# Refining a minibinder against a ribonuclease P protein

The binder covers an exposed β-strand edge, the adjoining sheet face and the flanking helices of the ribonuclease P protein component from the Patescibacteria group. This surface mixes hydrophobic patches with lysines and arginines.

Target sequence: MLPRANRLVKESEFKQVAQKARPLHSQFLILKKIPFHDNPTVFGLVISAKVSKKAVVRNQIRRRLRAILRSGLPNIASGFKVMLVVKNAMIGRNFKEIESDLNGLLKKSNLL

Starting binder, 73 residues: MAKLYNFDVDEKESVDSDGTLDVTMTVKAYADDDDDDDDEITVTVRAKFPASDVSDEDDILVRVFDKALEAMQ

Computed backbone of the complex, before any changes:
Amino acid sequence: MLPRANRLVKESEFKQVAQKARPLHSQFLILKKIPFHDNPTVFGLVISAKVSKKAVVRNQIRRRLRAILRSGLPNIASGFKVMLVVKNAMIGRNFKEIESDLNGLLKKSNLL
Amino acid sequence: MAKLYNFDVDEKESVDSDGTLDVTMTVKAYADDDDDDDDEITVTVRAKFPASDVSDEDDILVRVFDKALEAMQ
């Protein structure tokens, strides 16, 4: 049986209003969160091949983002699934630039 | 402990003559090696919507990835 979410993807319209929050943007990242009630917050780091076809480049970005998130984790709000999408502007940035950008985005999204 | 997941995404978009945006996205999801229970998952989703409903490529990526994420639950 197909997962229910898969069928909804094929058949539903995603303009349902209610209170859909737009994704939040920083210079290097896009953030969207959805509820994950009664669970600790989990993070998804999303990198498209369009950002870089080189696995070594994508893995370096992942390691830096991972380090920042893990060091900030005690202060991050629980109960969310958080998607972080990497923009092309991330390429070539140093650790301090990425850290400042990610932390600012987390504060803007009320996760910090 | 909160878990951290990695998503490698490869998306292909096309626009039909009637203005329909057709997106096929393949997502490979895997966790950090801290948890042996987490296996690699590959999901392919296809989404269609009026091209006029999206603002840019980032909007497309986020909308279609949300569908892939739900499929992994």

All structures and binding effects here are computed, and only experiments could confirm them.

At the start, binder K3, Y5, F7 and V9 form backbone hydrogen bonds along target F43 to A49. The binder's helix lies against the sheet, and an acidic loop meets target R66 and R70. Each design applies changes to the best design so far.

## Design 1

The first changes are N6->Y + V9->W + K67->T. In the binder's first strand, N6 hydrogen-bonds to target R62, while V9 pairs with the target backbone and touches its S48. Helix residue K67 has no stable contact.

The modelled interface deteriorates sharply, leaving no reliable pose. Bulky rings may crowd the paired strands, though no change is tested alone. The starting design stays.

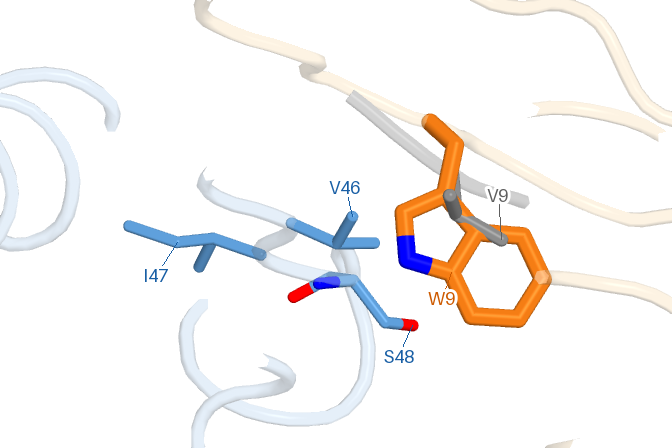
V9->W beside target V46, I47 and S48, with the old side chain gray, the new one orange and target residues blue. The close-ups each come from a single predicted structure, whose polar contacts are dashed; the description keeps to bonds found in a majority of the models.

## Design 2

L61->H + E70->R + A71->M alters the binder's helix. Only L61 has a steady partner, target V85.

This set is predicted to be strongly deleterious and is dropped. The binder cannot be placed with confidence, perhaps because polar histidine suits the valine surface poorly.

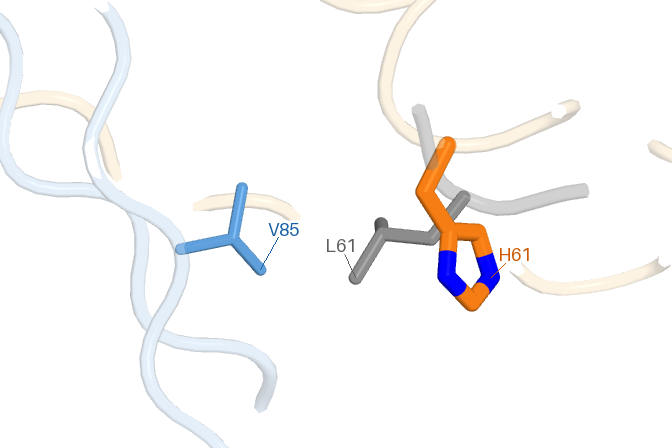
L61->H near target V85, with the variant overlaid on the earlier pose.

## Design 3

E40->T + E70->L replaces two binder glutamates, in a loop and the helix respectively, neither in steady contact with the target.

The modelled interface improves, and both changes are kept. Binder L70 now rests against target Q19, and binder D58 gains a salt bridge to target K87. Leucine plausibly extends the helix's packing, although T40 could contribute without touching the target.

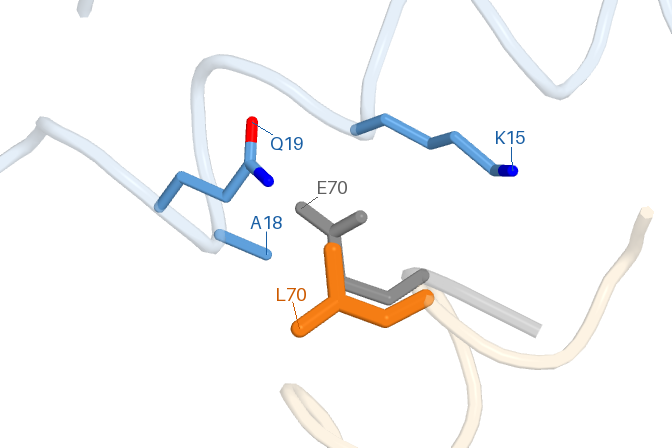
E70->L near target K15, A18 and Q19, with the old binder overlaid on the new pose.

## Design 4

Next comes L4->M + F65->L + D66->R. Binder strand residue L4 touches target L45 and R66. On the helix, F65 covers target V46 and M83, while D66 touches target A18 and forms a salt bridge with target K32.

The predicted effect is severely deleterious, with no dependable pose, and the set is discarded. Arginine facing lysine and the loss of an aromatic ring are both plausible causes.

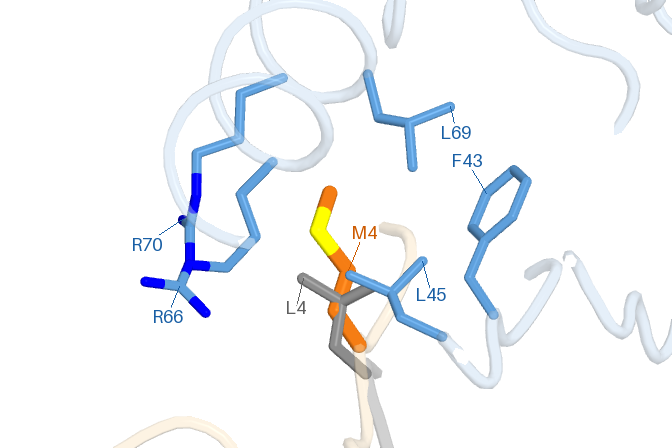
L4->M among target F43, L45, R66, L69 and R70.

## Design 5

In D37->A + D66->E + L70->M, binder loop residue D37 has no steady partner, D66 pairs with target K32, and L70 meets target Q19.

The modelled interface deteriorates, so design 3 stands. Binder M70 additionally reaches target K15, but E66 lacks the salt bridge, and the one between binder D58 and target K87 also disappears. Keeping a charge may not suffice when side-chain length changes.

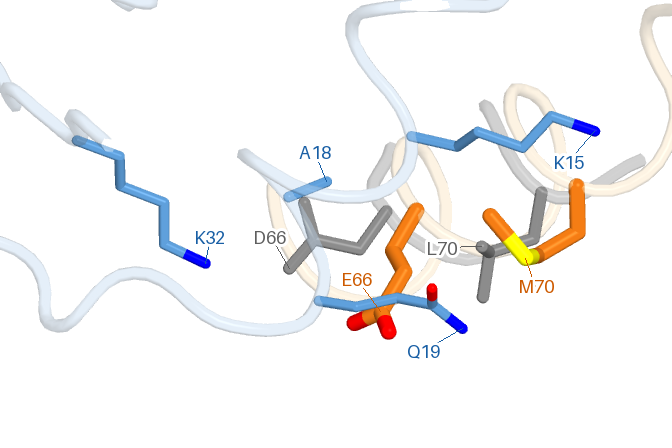
L70->M and D66->E with target K15, A18, Q19 and K32.

## Design 6

F7->I + L61->K + V62->E changes three hydrophobic binder residues. F7 lies over target G44, V46 and M83, L61 meets target S48 and V85, and neighbouring V62 touches target I30.

A large predicted deterioration rules this set out, and no credible pose emerges. Burying two charges while shrinking the phenylalanine probably disrupts packing against the sheet.

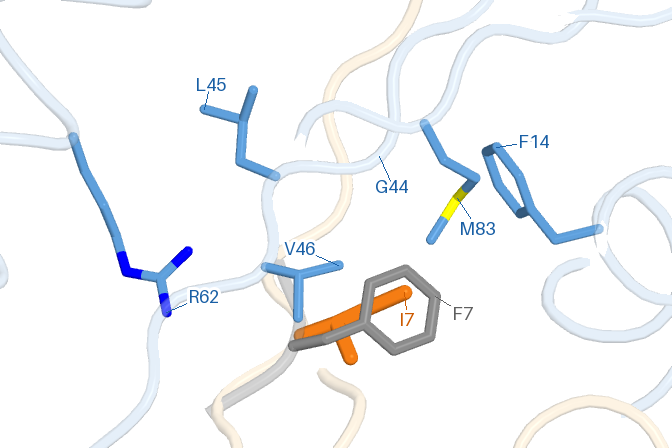
F7->I overlaid on the earlier pose, near target F14, G44, V46 and M83.

## Design 7

The changes are A2->V + D10->N + L70->Q. Near the binder's N terminus, A2 touches target F43 and L73. Strand residue D10 meets target A49, and L70 meets target Q19.

The combination is predicted to be neutral and is not adopted. Binder V2 adds contact with target R70, N10 only grazes target A49, and Q70 still meets target Q19. Small gains and losses may cancel.

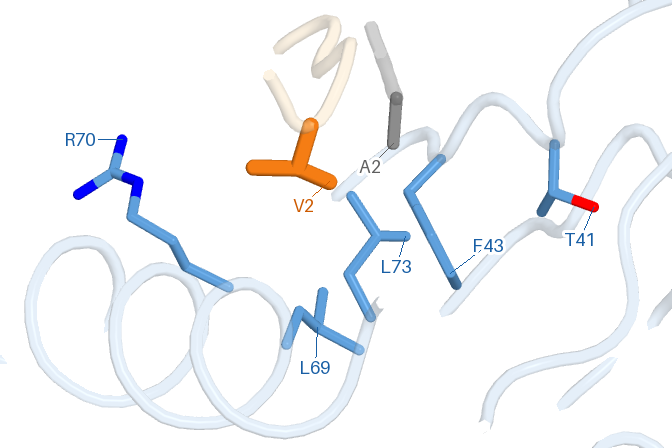
A2->V beside target F43, L69, R70 and L73.

## Design 8

F7->Q + M72->T replaces the binder ring over target G44, V46 and M83, along with a tail methionine that has no regular partner.

The modelled interface deteriorates greatly, losing any reliable pose, and neither change is kept. Both substitutions tried at position 7 remove the ring, suggesting that this patch prefers a broad nonpolar group, although neither is tested alone.

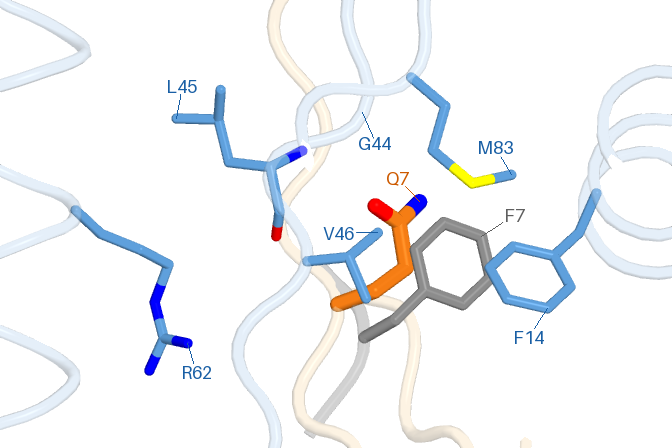
F7->Q near target F14, G44, V46 and M83.

## Design 9

N6->E + E11->L changes two polar residues in the binder's first strand. N6 hydrogen-bonds to target R62, while E11 hydrogen-bonds to target S48 and lies against target K50.

The pair is predicted to be highly deleterious and is set aside. With no trustworthy pose, the cause is uncertain. Leucine cannot hydrogen-bond to the serine, and glutamate may fit position 6 poorly despite its complementary charge.

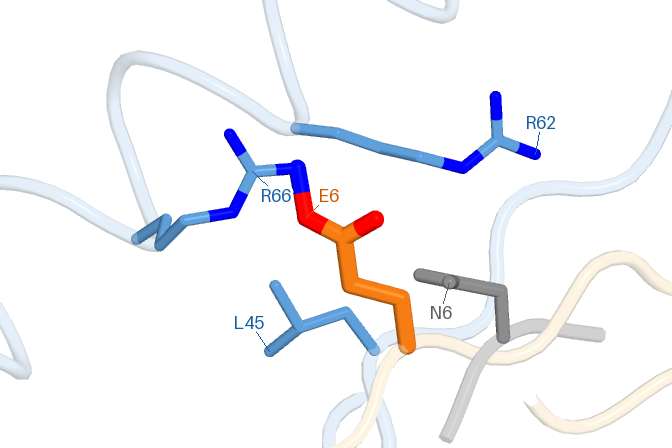
N6->E beside target L45, R62 and R66.

## Design 10

Y5->I + Y30->I + M72->F spans two binder strands and the tail. Y5 makes backbone hydrogen bonds to target F43 and L45, Y30 grazes target R62, and M72 has no lasting contact.

The modelled interface deteriorates markedly, so design 3 remains. Binder I5 keeps the backbone bonds, but the pose shifts, and binder N6 and F7 lose their hydrogen bonds to target R62. Strand pairing alone seems insufficient to hold the orientation.

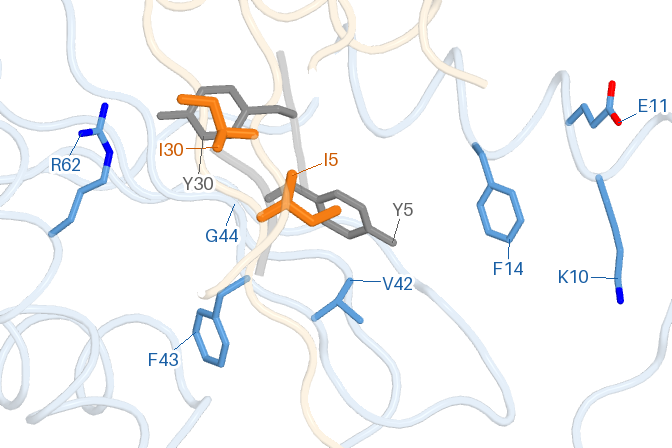
Y5->I and Y30->I with target E11, F14, V42, F43 and R62.

## Design 11

In A2->K + K3->R + D35->T, binder A2 touches target F43 and L73, while K3 touches target V42 and pairs with the target backbone. Loop residue D35 has no steady partner.

These changes are predicted to be beneficial and carry forward. Binder R3 extends to target P40. K2 makes no stable contact, but binder M1 takes over the packing on target F43 and L73. Arginine's reach may help, though the contacts do not clearly explain the gain.

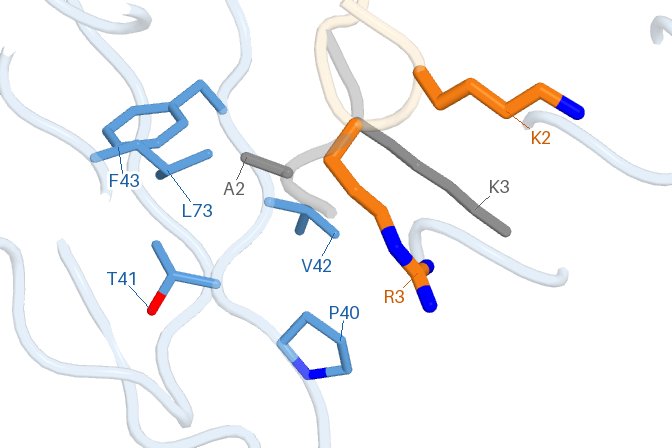
K3->R and A2->K near target P40, V42, F43 and L73.

## Design 12

K2->L + D33->E changes two binder loop residues that currently lack steady target contacts.

The modelled interface improves, making this the best design so far. Binder L2 displaces M1 and settles among target F43, L69, R70 and L73. Binder E33 forms a salt bridge with target R66, and binder D34 with target R70. Filling the hydrophobic patch and lengthening the acid could both contribute.

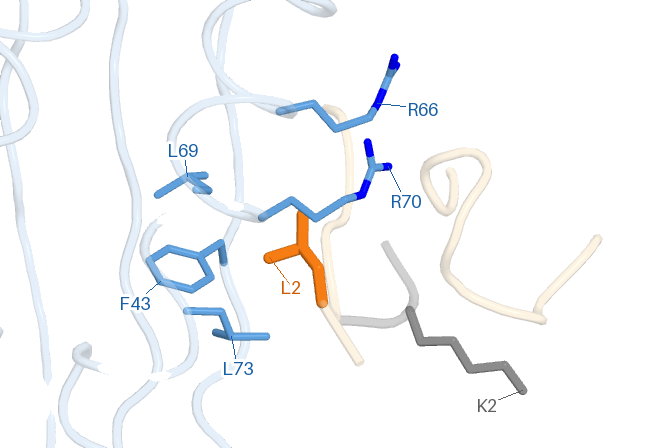
K2->L among target F43, L69, R70 and L73, with the old binder overlaid on the new pose.

## Design 13

The next set is E11->R + L61->I + L69->V. Binder E11 engages target S48 and K50. On the helix, L61 touches target S48 and V85, and L69 touches target F14 and A18.

The prediction is strongly deleterious, and the set is rejected. Binder R11 loses the hydrogen bond and puts positive charge beside target K50. I61 retains only target V85, and V69 meets target K15 instead of the hydrophobic pair. Repulsion and poorer packing by β-branched residues probably add up.

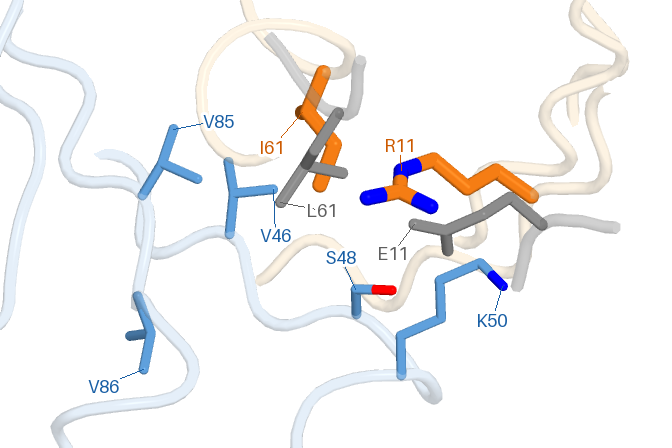
L61->I and E11->R with target V46, S48, K50 and V85.

## Design 14

Y5->F + F65->L trims two binder aromatics. Y5 lies against target L8 and V42, and F65 against target V46 and M83.

The modelled interface deteriorates, leaving design 12 in place. Binder F5 keeps its packing and backbone bonds, but L65 no longer reaches target M83, and loop salt bridges to target R66 and R70 are lost. Leucine may be too small here, although the missing tyrosine hydroxyl could also matter.

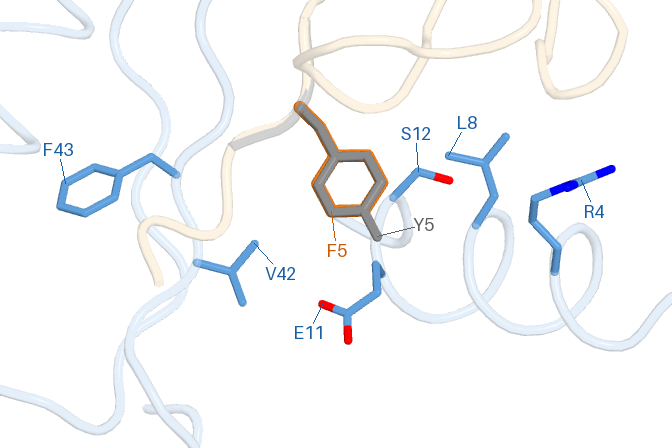
Y5->F near target L8, E11, V42 and F43.

## Design 15

In L4->M + I41->Q + Q73->N, binder L4 touches target F43 and R66. I41, in the third strand, has no stable contact, and terminal Q73 brushes target V9.

The combination is predicted to be beneficial and is retained. Binder M4 adds target L45, while binder R3 and Y5 engage target E11, the tyrosine through a hydrogen bond. Flexible methionine may fit this patch better. Its acceptance here suggests that the helix changes were the larger problem in design 4.

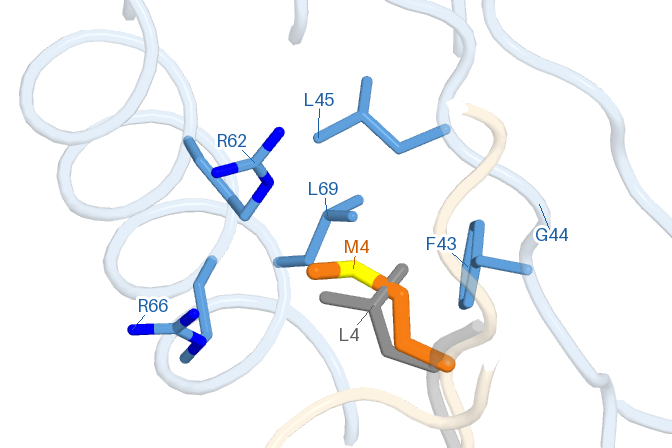
L4->M beside target F43, L45, R62 and R66.

## Design 16

M4->F + T20->I + N73->Q revisits the binder methionine on target F43, L45 and R66. T20, in the second strand, lacks a steady partner, and N73 grazes target E13 and K15.

This set is predicted to be deleterious and is dropped. Binder F4 additionally reaches target L69 and R70, yet L2 loses target R66 and R3 loses its salt bridge to target E11. The ring may gain contacts at its neighbours' expense.

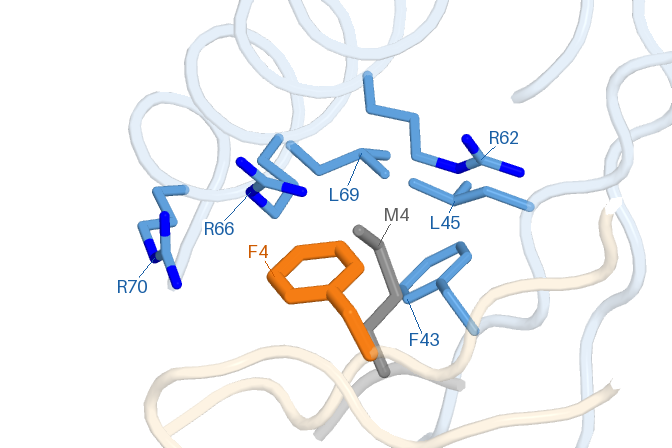
M4->F among target F43, L45, R66, L69 and R70.

## Design 17

D39->Q + L69->F alters a binder loop residue with no regular contact and the helix leucine resting on target F14, A18 and M83.

The modelled interface deteriorates steeply, and neither change survives. Binder F69 has no steady contact, and binder R3 and Y5 lose their bonds to target E11. The rigid ring probably cannot occupy the leucine's site.

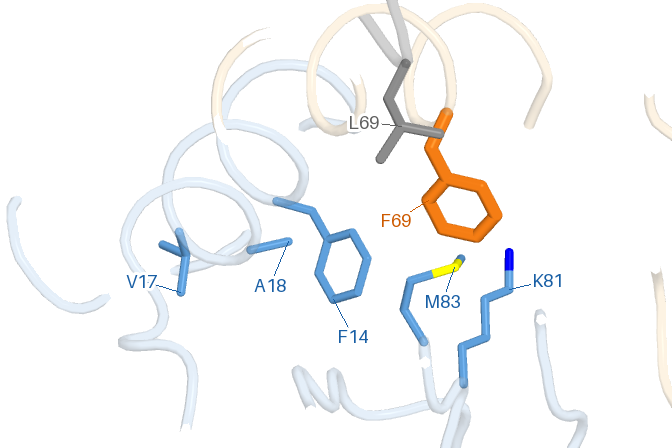
L69->F near target F14, V17, A18 and M83.

## Design 18

D58->Q + L69->K changes both ends of the binder's helix. D58 touches target K87, and L69 covers target F14, A18 and M83.

The pair is predicted to be very deleterious and is not kept. Binder Q58 adds target I30, but K69 leaves the patch, and the bonds to target E11 vanish again. Taken with valine and phenylalanine, lysine suggests that this site needs leucine's shape as well as its nonpolar character.

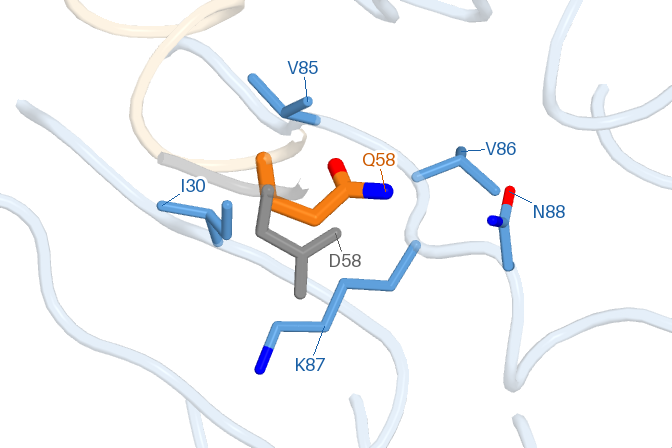
D58->Q beside target I30, V85, K87 and N88.

## What this target wants from a binder

Design 15 is the best overall, with a confidently modelled interface that is greatly improved over the start. It carries A2->L + K3->R + L4->M + D33->E + D35->T + E40->T + I41->Q + E70->L + Q73->N.

Final sequence: MLRMYNFDVDEKESVDSDGTLDVTMTVKAYADEDTDDDDTQTVTVRAKFPASDVSDEDDILVRVFDKALLAMN

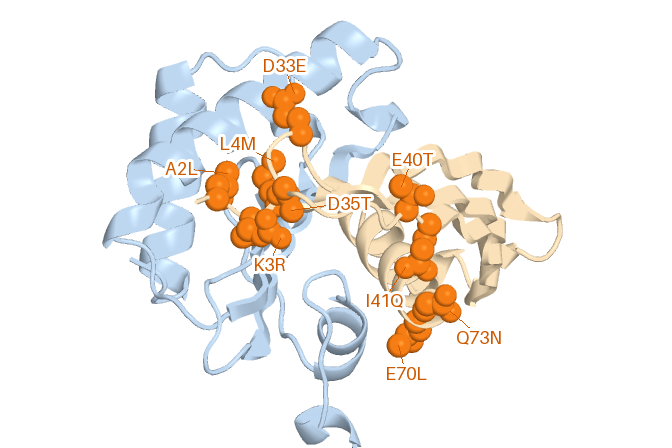
The final complex, with the target pale blue, the binder pale orange and side chains that differ from the start as orange spheres.

The predictions favor a binder strand paired along target F43 to A49, with closely fitted hydrophobic groups on both sides. Binder L2 and M4 supply aliphatic packing around target F43. The rings of F7 and F65 cover target V46 and M83, while binder leucines 61, 69 and 70 meet target V85, F14 and Q19, respectively.

Around this core, they favor matched polar partners: binder N6 and D8 for target R62, an acidic loop at 32 to 34 for target R66 and R70, binder E11 and E13 near target K50, and binder D66 for target K32. Binder R3 and Y5 complement the target's own E11.

Because the changes come in groups, individual preferences remain inferences. Still, the predictions argue against removing the rings at binder positions 7 and 65, placing polar residues at 61, replacing leucine 69, adding bulky aromatics at 4, 6 or 9, and pointing positive charges at the target's lysines.